The starting design is a 91-residue helical minibinder that lays its first two helices against 6,7-dimethyl-8-ribityllumazine synthase from Limosilactobacillus reuteri. All structures here are computed, and each verdict on binding is a prediction drawn from the modelled interface, with nothing measured.

Target sequence: MKEFTGKFNVQSAEIGIVVADFNETVTKQLVQGATEMLAKFDLENVDVYHVPGAFEIPFMTKQLLAKKEYDGILTLGAVIKGETDHYDLICQNVASGVMNLNLKSNIPITFGILTTDNIEQAMQRAGLKAGNEGAITAQSLLEMISLNRQIN

Starting design: NGFLPALLKKLVKGDPSTVFHYLEALVNYLRESPKAGEPDYQKLFGLYDKAKAQYDEVFKGGKEDNPDLVQELRDTLKEAFDVAIKIFAAQ

In silico complex, binder last:
């Protein structure tokens, strides 16, 4: 068995962010956390693609994989149980969709989509008491980019 | 996709319902493999069947607040992901 460990200092990377506008009070904070984290590693040229809701994230990500040469893609969103009758379907679609893309992709795609019971829980994970999931997931993406470069 | 073992190790720590849907996608993909009959693949498919029954009881059966049932699902998902990680690491 061989083990590989990612690092955060990737020197340069082309990164795309796919973010859902639904619950934009939350998702704006996720993008801010992600971009601030990336900037700490001198990665300030980040493309941000807005989609209407989390349901559209896999489609846009697929388009980027086909048309752009990114080193990694970060998906950001917030799906709140009390705000939609289709919570389970949306969560299923986005999780399965992003996983299916990773199964066929040459680059890592990380999952920064909050699925919470209420807006308060989402805000706590978007820069308040529970940290910023956008920042955490951006850091994970850097690790995965570094690892992918080590094995290629 | 040599990054998949490391990615799966990160993803399995997520919310159980989300992780279950990751597993479902993994299994659907691996069933199409010419190697689907191999022991590790068959073990994974069995763990998915177990996880699906547990998922249905917890999330469709309204038992999300039962910590023991949720933990049983987490344990099954972890075991399933360990098998999936082994499969992808061997490729």
């Amino acid at each position: 068995m061989k083990e590989f460990t990612g690092k955060f200092n990737v020197q340069s990377a082309e990164i795309g962010i796919v973010v859902a506008d639904f619950n934009e009070t939350v998702t704006k904070q996720l993008v801010q956390g992600a971009t601030e984290m990336l900037a700490k590693f001198d990665l300030e040229n980040v493309d941000v693609y807005h989609v209407p809701g989390a349901f559209e994230i896999p489609f846009m990500t697929k388009q980027l994989l086909a048309k752009k040469e990114y080193d990694g893609i970060l998906t950001l969103g917030a799906v709140i149980k009390g705000e939609t009758d289709h919570y389970d379907l949306i969560c299923q679609n986005v999780a399965s969709g992003v996983m299916n893309l990773n199964l066929k992709s040459n680059i890592p795609i990380t999952f920064g989509i909050l699925t919470t019971d209420n807006i308060e829980q989402a805000m706590q994970r978007a820069g308040l008491k529970a940290g910023n999931e956008g920042a955490i997931t951006a850091q994970s993406l850097l690790e995965m980019i570094s690892l992918n470069r080590q094995i290629n | 996709n040599g990054f998949l073992p490391a990615l799966l190790k990160k993803l399995v720590k997520g919310d159980p319902s989300t992780v279950f849907h990751y597993l479902e996608a993994l299994v659907n993909y691996l069933r199409e493999s010419p190697k689907a009959g191999e022991p590790d693949y068959q073990k994974l498919f069995g763990l998915y069947d177990k996880a699906k029954a547990q998922y249905d009881e917890v999330f469709k059966g309204g038992k999300e607040d039962n910590p023991d049932l949720v933990q049983e699902l987490r344990d099954t998902l972890k075991e399933a992901f360990d098998v999936a990680i082994k499969i992808f690491a061997a490729q």

Binder helix 1 sets Phe3 against the target loop from Ser105 to Pro108, places Leu7 between the target's Asn102 and Met144, and pairs Lys10 with its Glu143. Helix 2 follows the target helix bearing Gln92, Ser96, Met99 and Leu103, and reaches Phe111 on a neighbouring target strand. Each variant is built on and compared with the working design, the best sequence up to that point.

The first variant, L7F, is expected to be a far weaker binder. Leu7 fits against the target's Asn102 and Met144, whereas with phenylalanine the binder cannot be placed reliably. Both side chains are hydrophobic, so the likely difficulty is the size and rigidity of the ring.

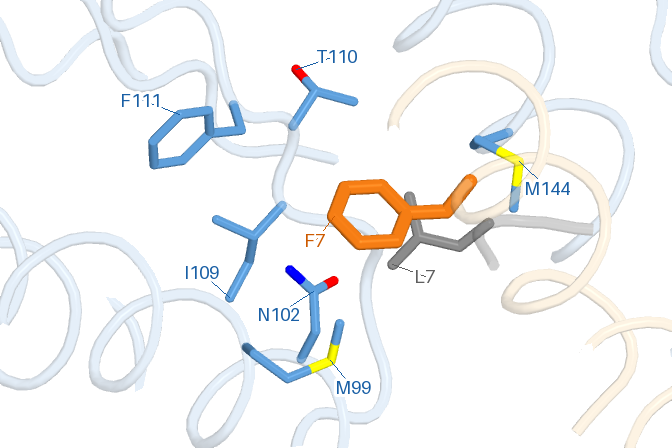
L7F beside target Asn102, Phe111 and Met144, with the old side chain in gray, the new in orange and target residues in blue. Dashes in these pictures mark polar contacts in a single prediction; only those that persist from model to model count as bonds in the text.

With L11H and E24N together, predicted affinity falls steeply. Leu11 only grazes target Met99 and Phe111, and Glu24 hydrogen-bonds to target Gln92; the variant has no dependable pose. A polar ring beside hydrophobic residues or the shorter reach of asparagine could be responsible.

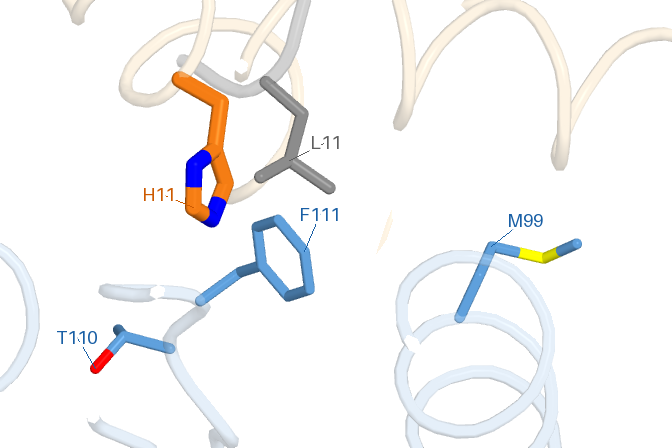
L11H near target Met99, Thr110 and Phe111.

The combination of F3I, L7K and H21S underperforms badly in silico. It alters the side chains meeting the target's loop, Asn102 and Gln92, and leaves the binding mode uncertain. Burying a lysine charge in place of Leu7 is plausibly costly, though the three effects cannot be separated.

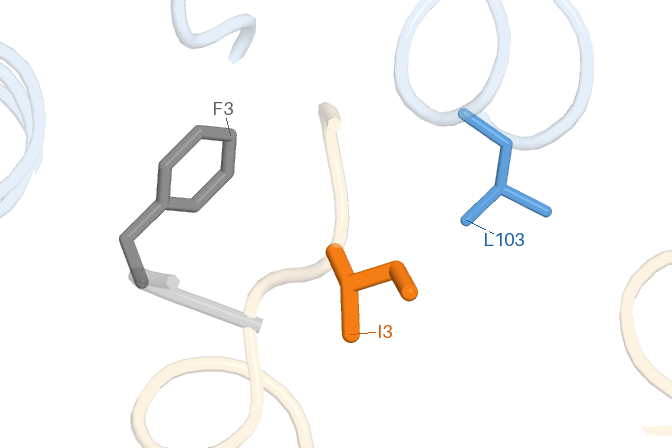
F3I with target Leu103, the old binder overlaid on the new pose.

For L11I, predicted affinity is lower. Isoleucine still brushes target Met99 but no longer reaches Phe111, and binder Thr18 loses its packing on that ring too. Branching close to the backbone may fit this part of helix 1 less well.

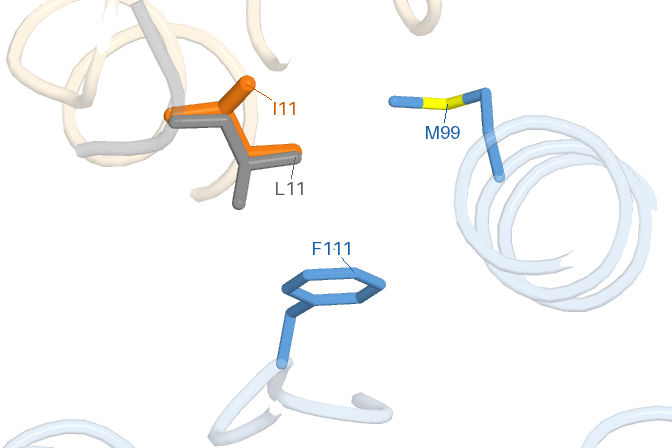
L11I beside target Met99 and Phe111.

L11M, at the same position, underperforms in silico. Methionine makes firmer contact with target Phe111, and the start of helix 2 gains hydrogen bonds, but binder Leu4 and Leu8 lose their hold on the target's Asn102, Leu103 and Met99. The longer side chain may gain locally at the expense of how helix 1 sits.

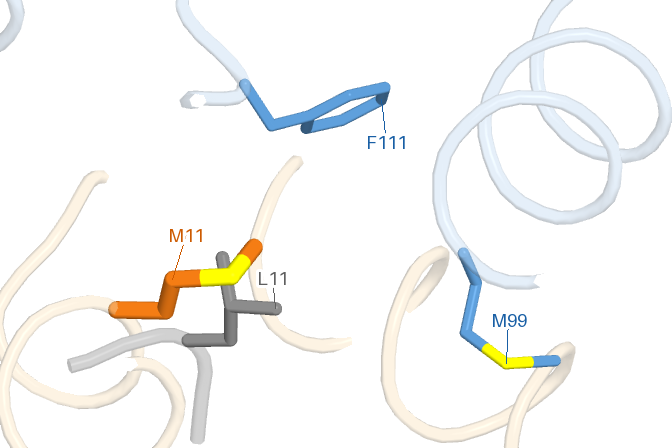
L11M beside target Met99 and Phe111.

When G2Y is paired with E64D, the modelled interface deteriorates sharply. In the binder's loops, Gly2 lies at the edge of target Ile151 and Glu64 forms a salt bridge with target Lys81. No trustworthy pose emerges after the swaps, so crowding by tyrosine and the short reach of aspartate both remain conjectures.

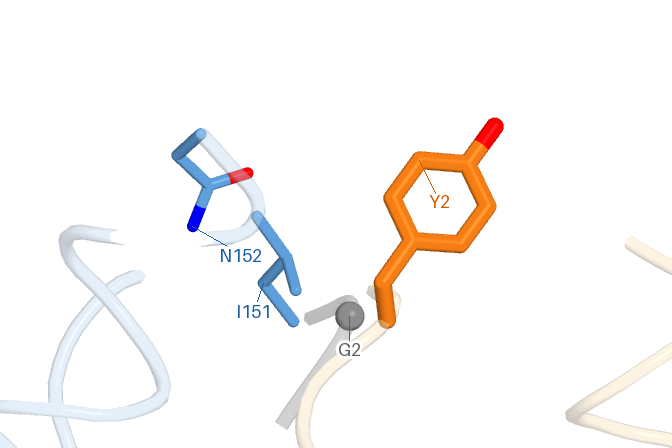
G2Y near target Ile151 and Asn152.

Predicted affinity is much lower for L8S with F88H. Binder Leu8 and Phe88, the latter on helix 4, cover target Met99 and Leu103 respectively. More polar replacements presumably suit this greasy patch poorly, and the variant finds no convincing placement.

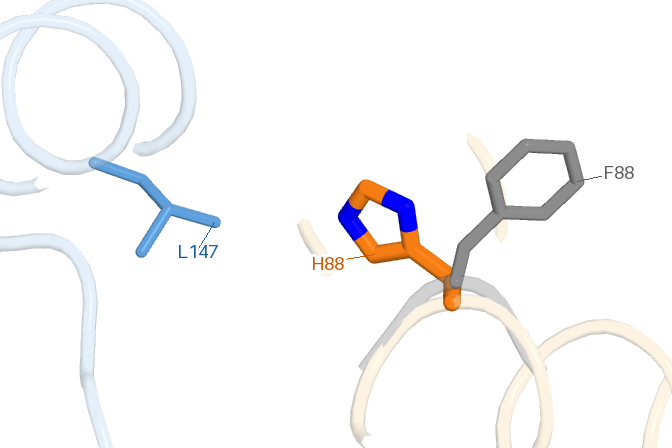
F88H with target Leu147, the old binder superimposed on the new pose.

The variant carrying N1S and T18I outperforms the start in silico and becomes the working design. Ser1 keeps a hydrogen bond to the backbone of target Asn102 and trades Leu103 for Ser105 as a partner. Where Thr18 meets only target Phe111, Ile18 also packs against Cys91 and Thr115. This wider nonpolar contact is an appealing explanation, although neither swap is tested alone.

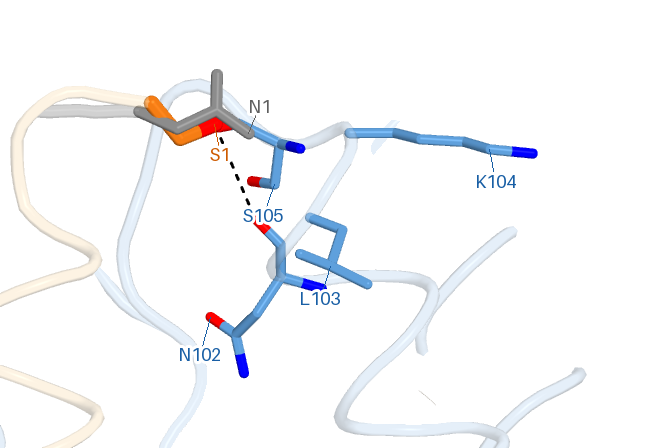
N1S beside target Asn102, Leu103 and Ser105.

A25Y is expected to be a much weaker binder. Ala25, on helix 2, sits against target Ser96 and Met99. Tyrosine adds contact with Leu103 and a hydrogen bond to Asn100, but binder Leu4, Lys10 and His21 each give up an interaction. The helices probably need a small residue here to lie close together.

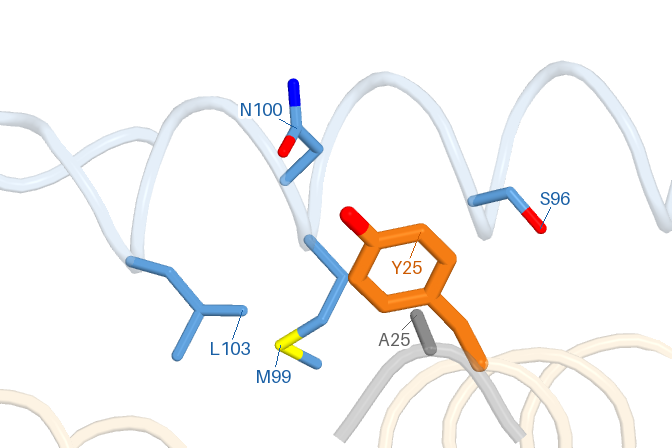
A25Y against target Ser96, Met99, Asn100 and Leu103.

Predicted affinity falls with F3W and H21F. Trp3 retains the contacts of phenylalanine, reaches target Asn148 and hydrogen-bonds to Asn102. Phe21 gains target Cys91 but lacks the backbone hydrogen bond to Ser96. Meanwhile binder Leu4 comes away from target Asn102 and Leu103, a loss that may outweigh the additions.

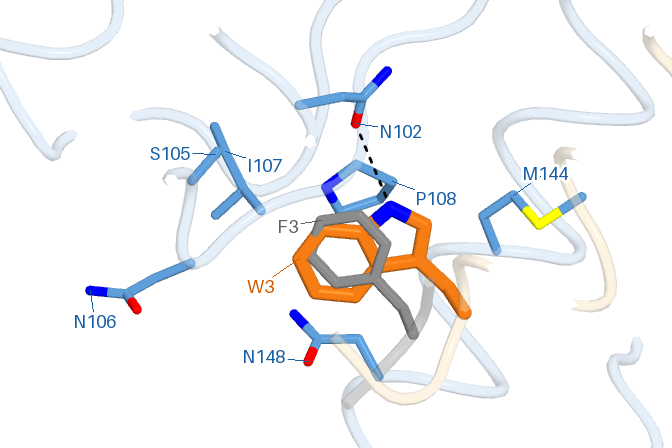
F3W among target Asn102, the Ser105 to Pro108 loop, Met144 and Asn148.

With Y22F the modelled interface improves, and the swap joins the working design. Either ring nestles among target Ala95, Met99 and Phe111, so removing the hydroxyl probably avoids burying a polar group in a hydrophobic site. The gain comes even though binder His21 and Glu24 lose hydrogen bonds to target Ser96 and Gln92.

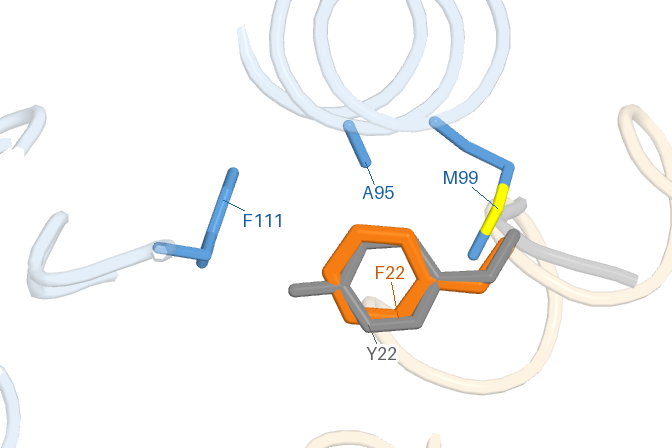
Y22F among target Ala95, Met99 and Phe111.

D15Q leaves predicted affinity about the same and is not kept. In the working design, the loop residue Asp15 forms a salt bridge with target Arg125, while glutamine merely skims Arg125 and Thr115. Either the bridge contributes little or added packing by binder Phe3 and Leu7 offsets its loss.

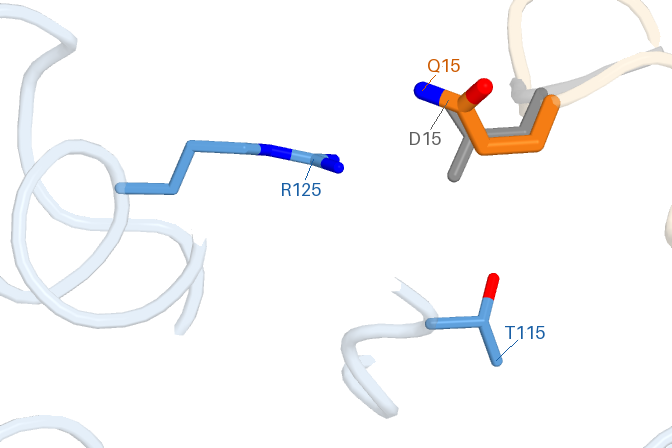
D15Q near target Thr115 and Arg125.

Y29M performs on a par with the working design in silico, so Tyr29 stays. Both side chains rest on target Leu103, suggesting that this helix 2 contact does not require an aromatic ring. Gains and losses elsewhere appear to balance.

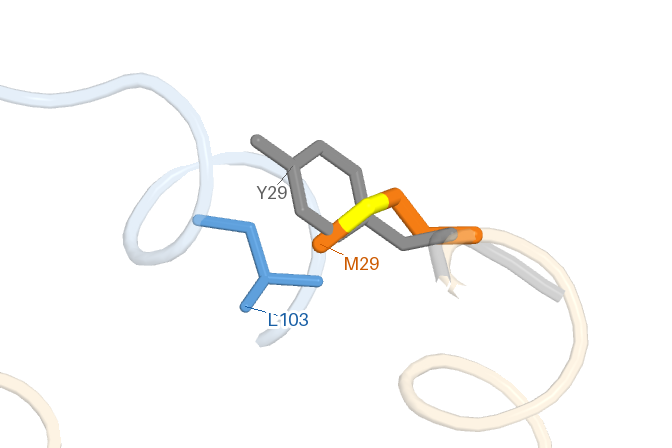
Y29M beside target Leu103.

For F3W, L4I and H21F together, predicted affinity is essentially unchanged, and none is carried forward. Trp3 again hydrogen-bonds to target Asn102 and Phe21 adds Cys91, while Ile4 keeps target Asn102 but loses Leu103. The milder result than for F3W and H21F earlier could reflect either L4I or the Phe22 now present.

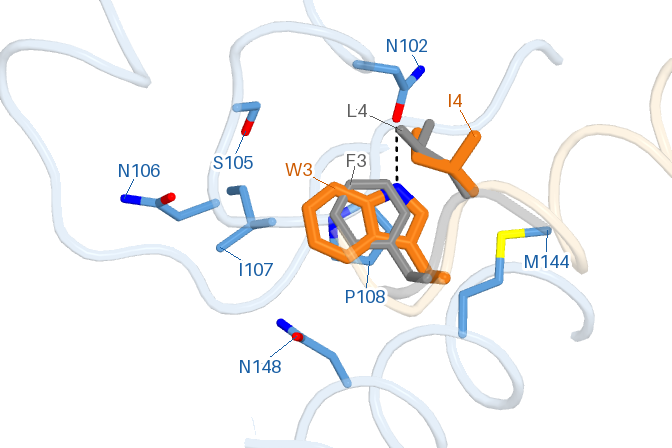
F3W and L4I with target Asn102, the Ser105 to Pro108 loop and Met144.

With G14Q, D15P and S17R, predicted affinity rises, and all three swaps are adopted. Neither Gly14 nor Ser17 has a lasting target contact. Gln14 lies against target Phe111 and hydrogen-bonds to its backbone, while Arg17 packs along target Tyr87 and Cys91 and forms a salt bridge with Asp88, despite the nearby positive charge of Lys81. Pro15 gives up the bridge to target Arg125 but may stiffen the loop. The share of each swap is unresolved.

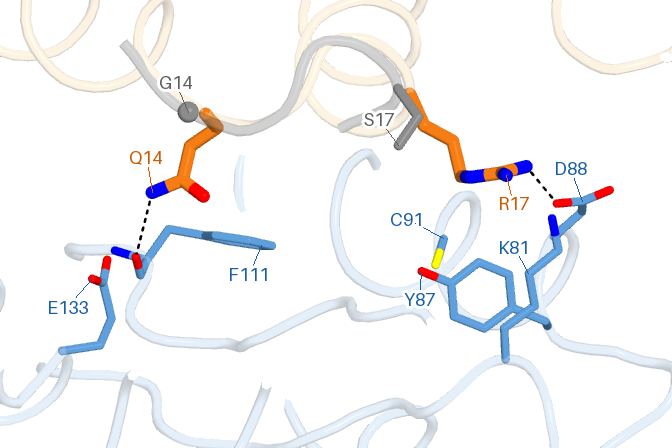
S17R and G14Q with target Lys81, Tyr87, Asp88, Cys91 and Phe111.

This last variant is the best of the series. It carries N1S, G14Q, D15P, S17R, T18I and Y22F, has a confidently modelled interface, and is expected to be a far stronger binder than the start.

Final design: SGFLPALLKKLVKQPPRIVFHFLEALVNYLRESPKAGEPDYQKLFGLYDKAKAQYDEVFKGGKEDNPDLVQELRDTLKEAFDVAIKIFAAQ

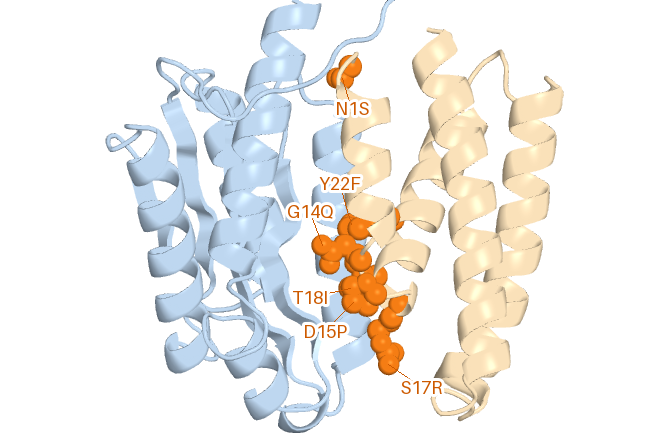
The whole final complex, with the target pale blue, the binder pale orange and side chains that differ from the start as orange spheres.

Against this target, the predictions favor close hydrophobic cover of Cys91, Ala95, Met99, Leu103 and Phe111. The binder supplies it through an aliphatic side chain at 18, a ring without a hydroxyl at 22, leucines at 4, 8 and 26, and Phe88; position 29 accepts tyrosine or methionine. Binder position 25 is best kept small, leucine is preferred at 7 and 11 among the residues tried, and an aromatic residue at 3 suits the target's Ser105 to Pro108 loop.

Around that core, the favored design gives its polar side chains definite partners: Gln14 meets the backbone of target Phe111, and Lys10, Arg17 and Glu64 pair with target Glu143, Asp88 and Lys81. The predictions disfavor bulky rings at 7 and 25 and, on the less direct evidence of combined swaps, polar or charged replacements for the leucines of helix 1. Extra contacts at one position are an unreliable guide when the rest of the binder loses its seating.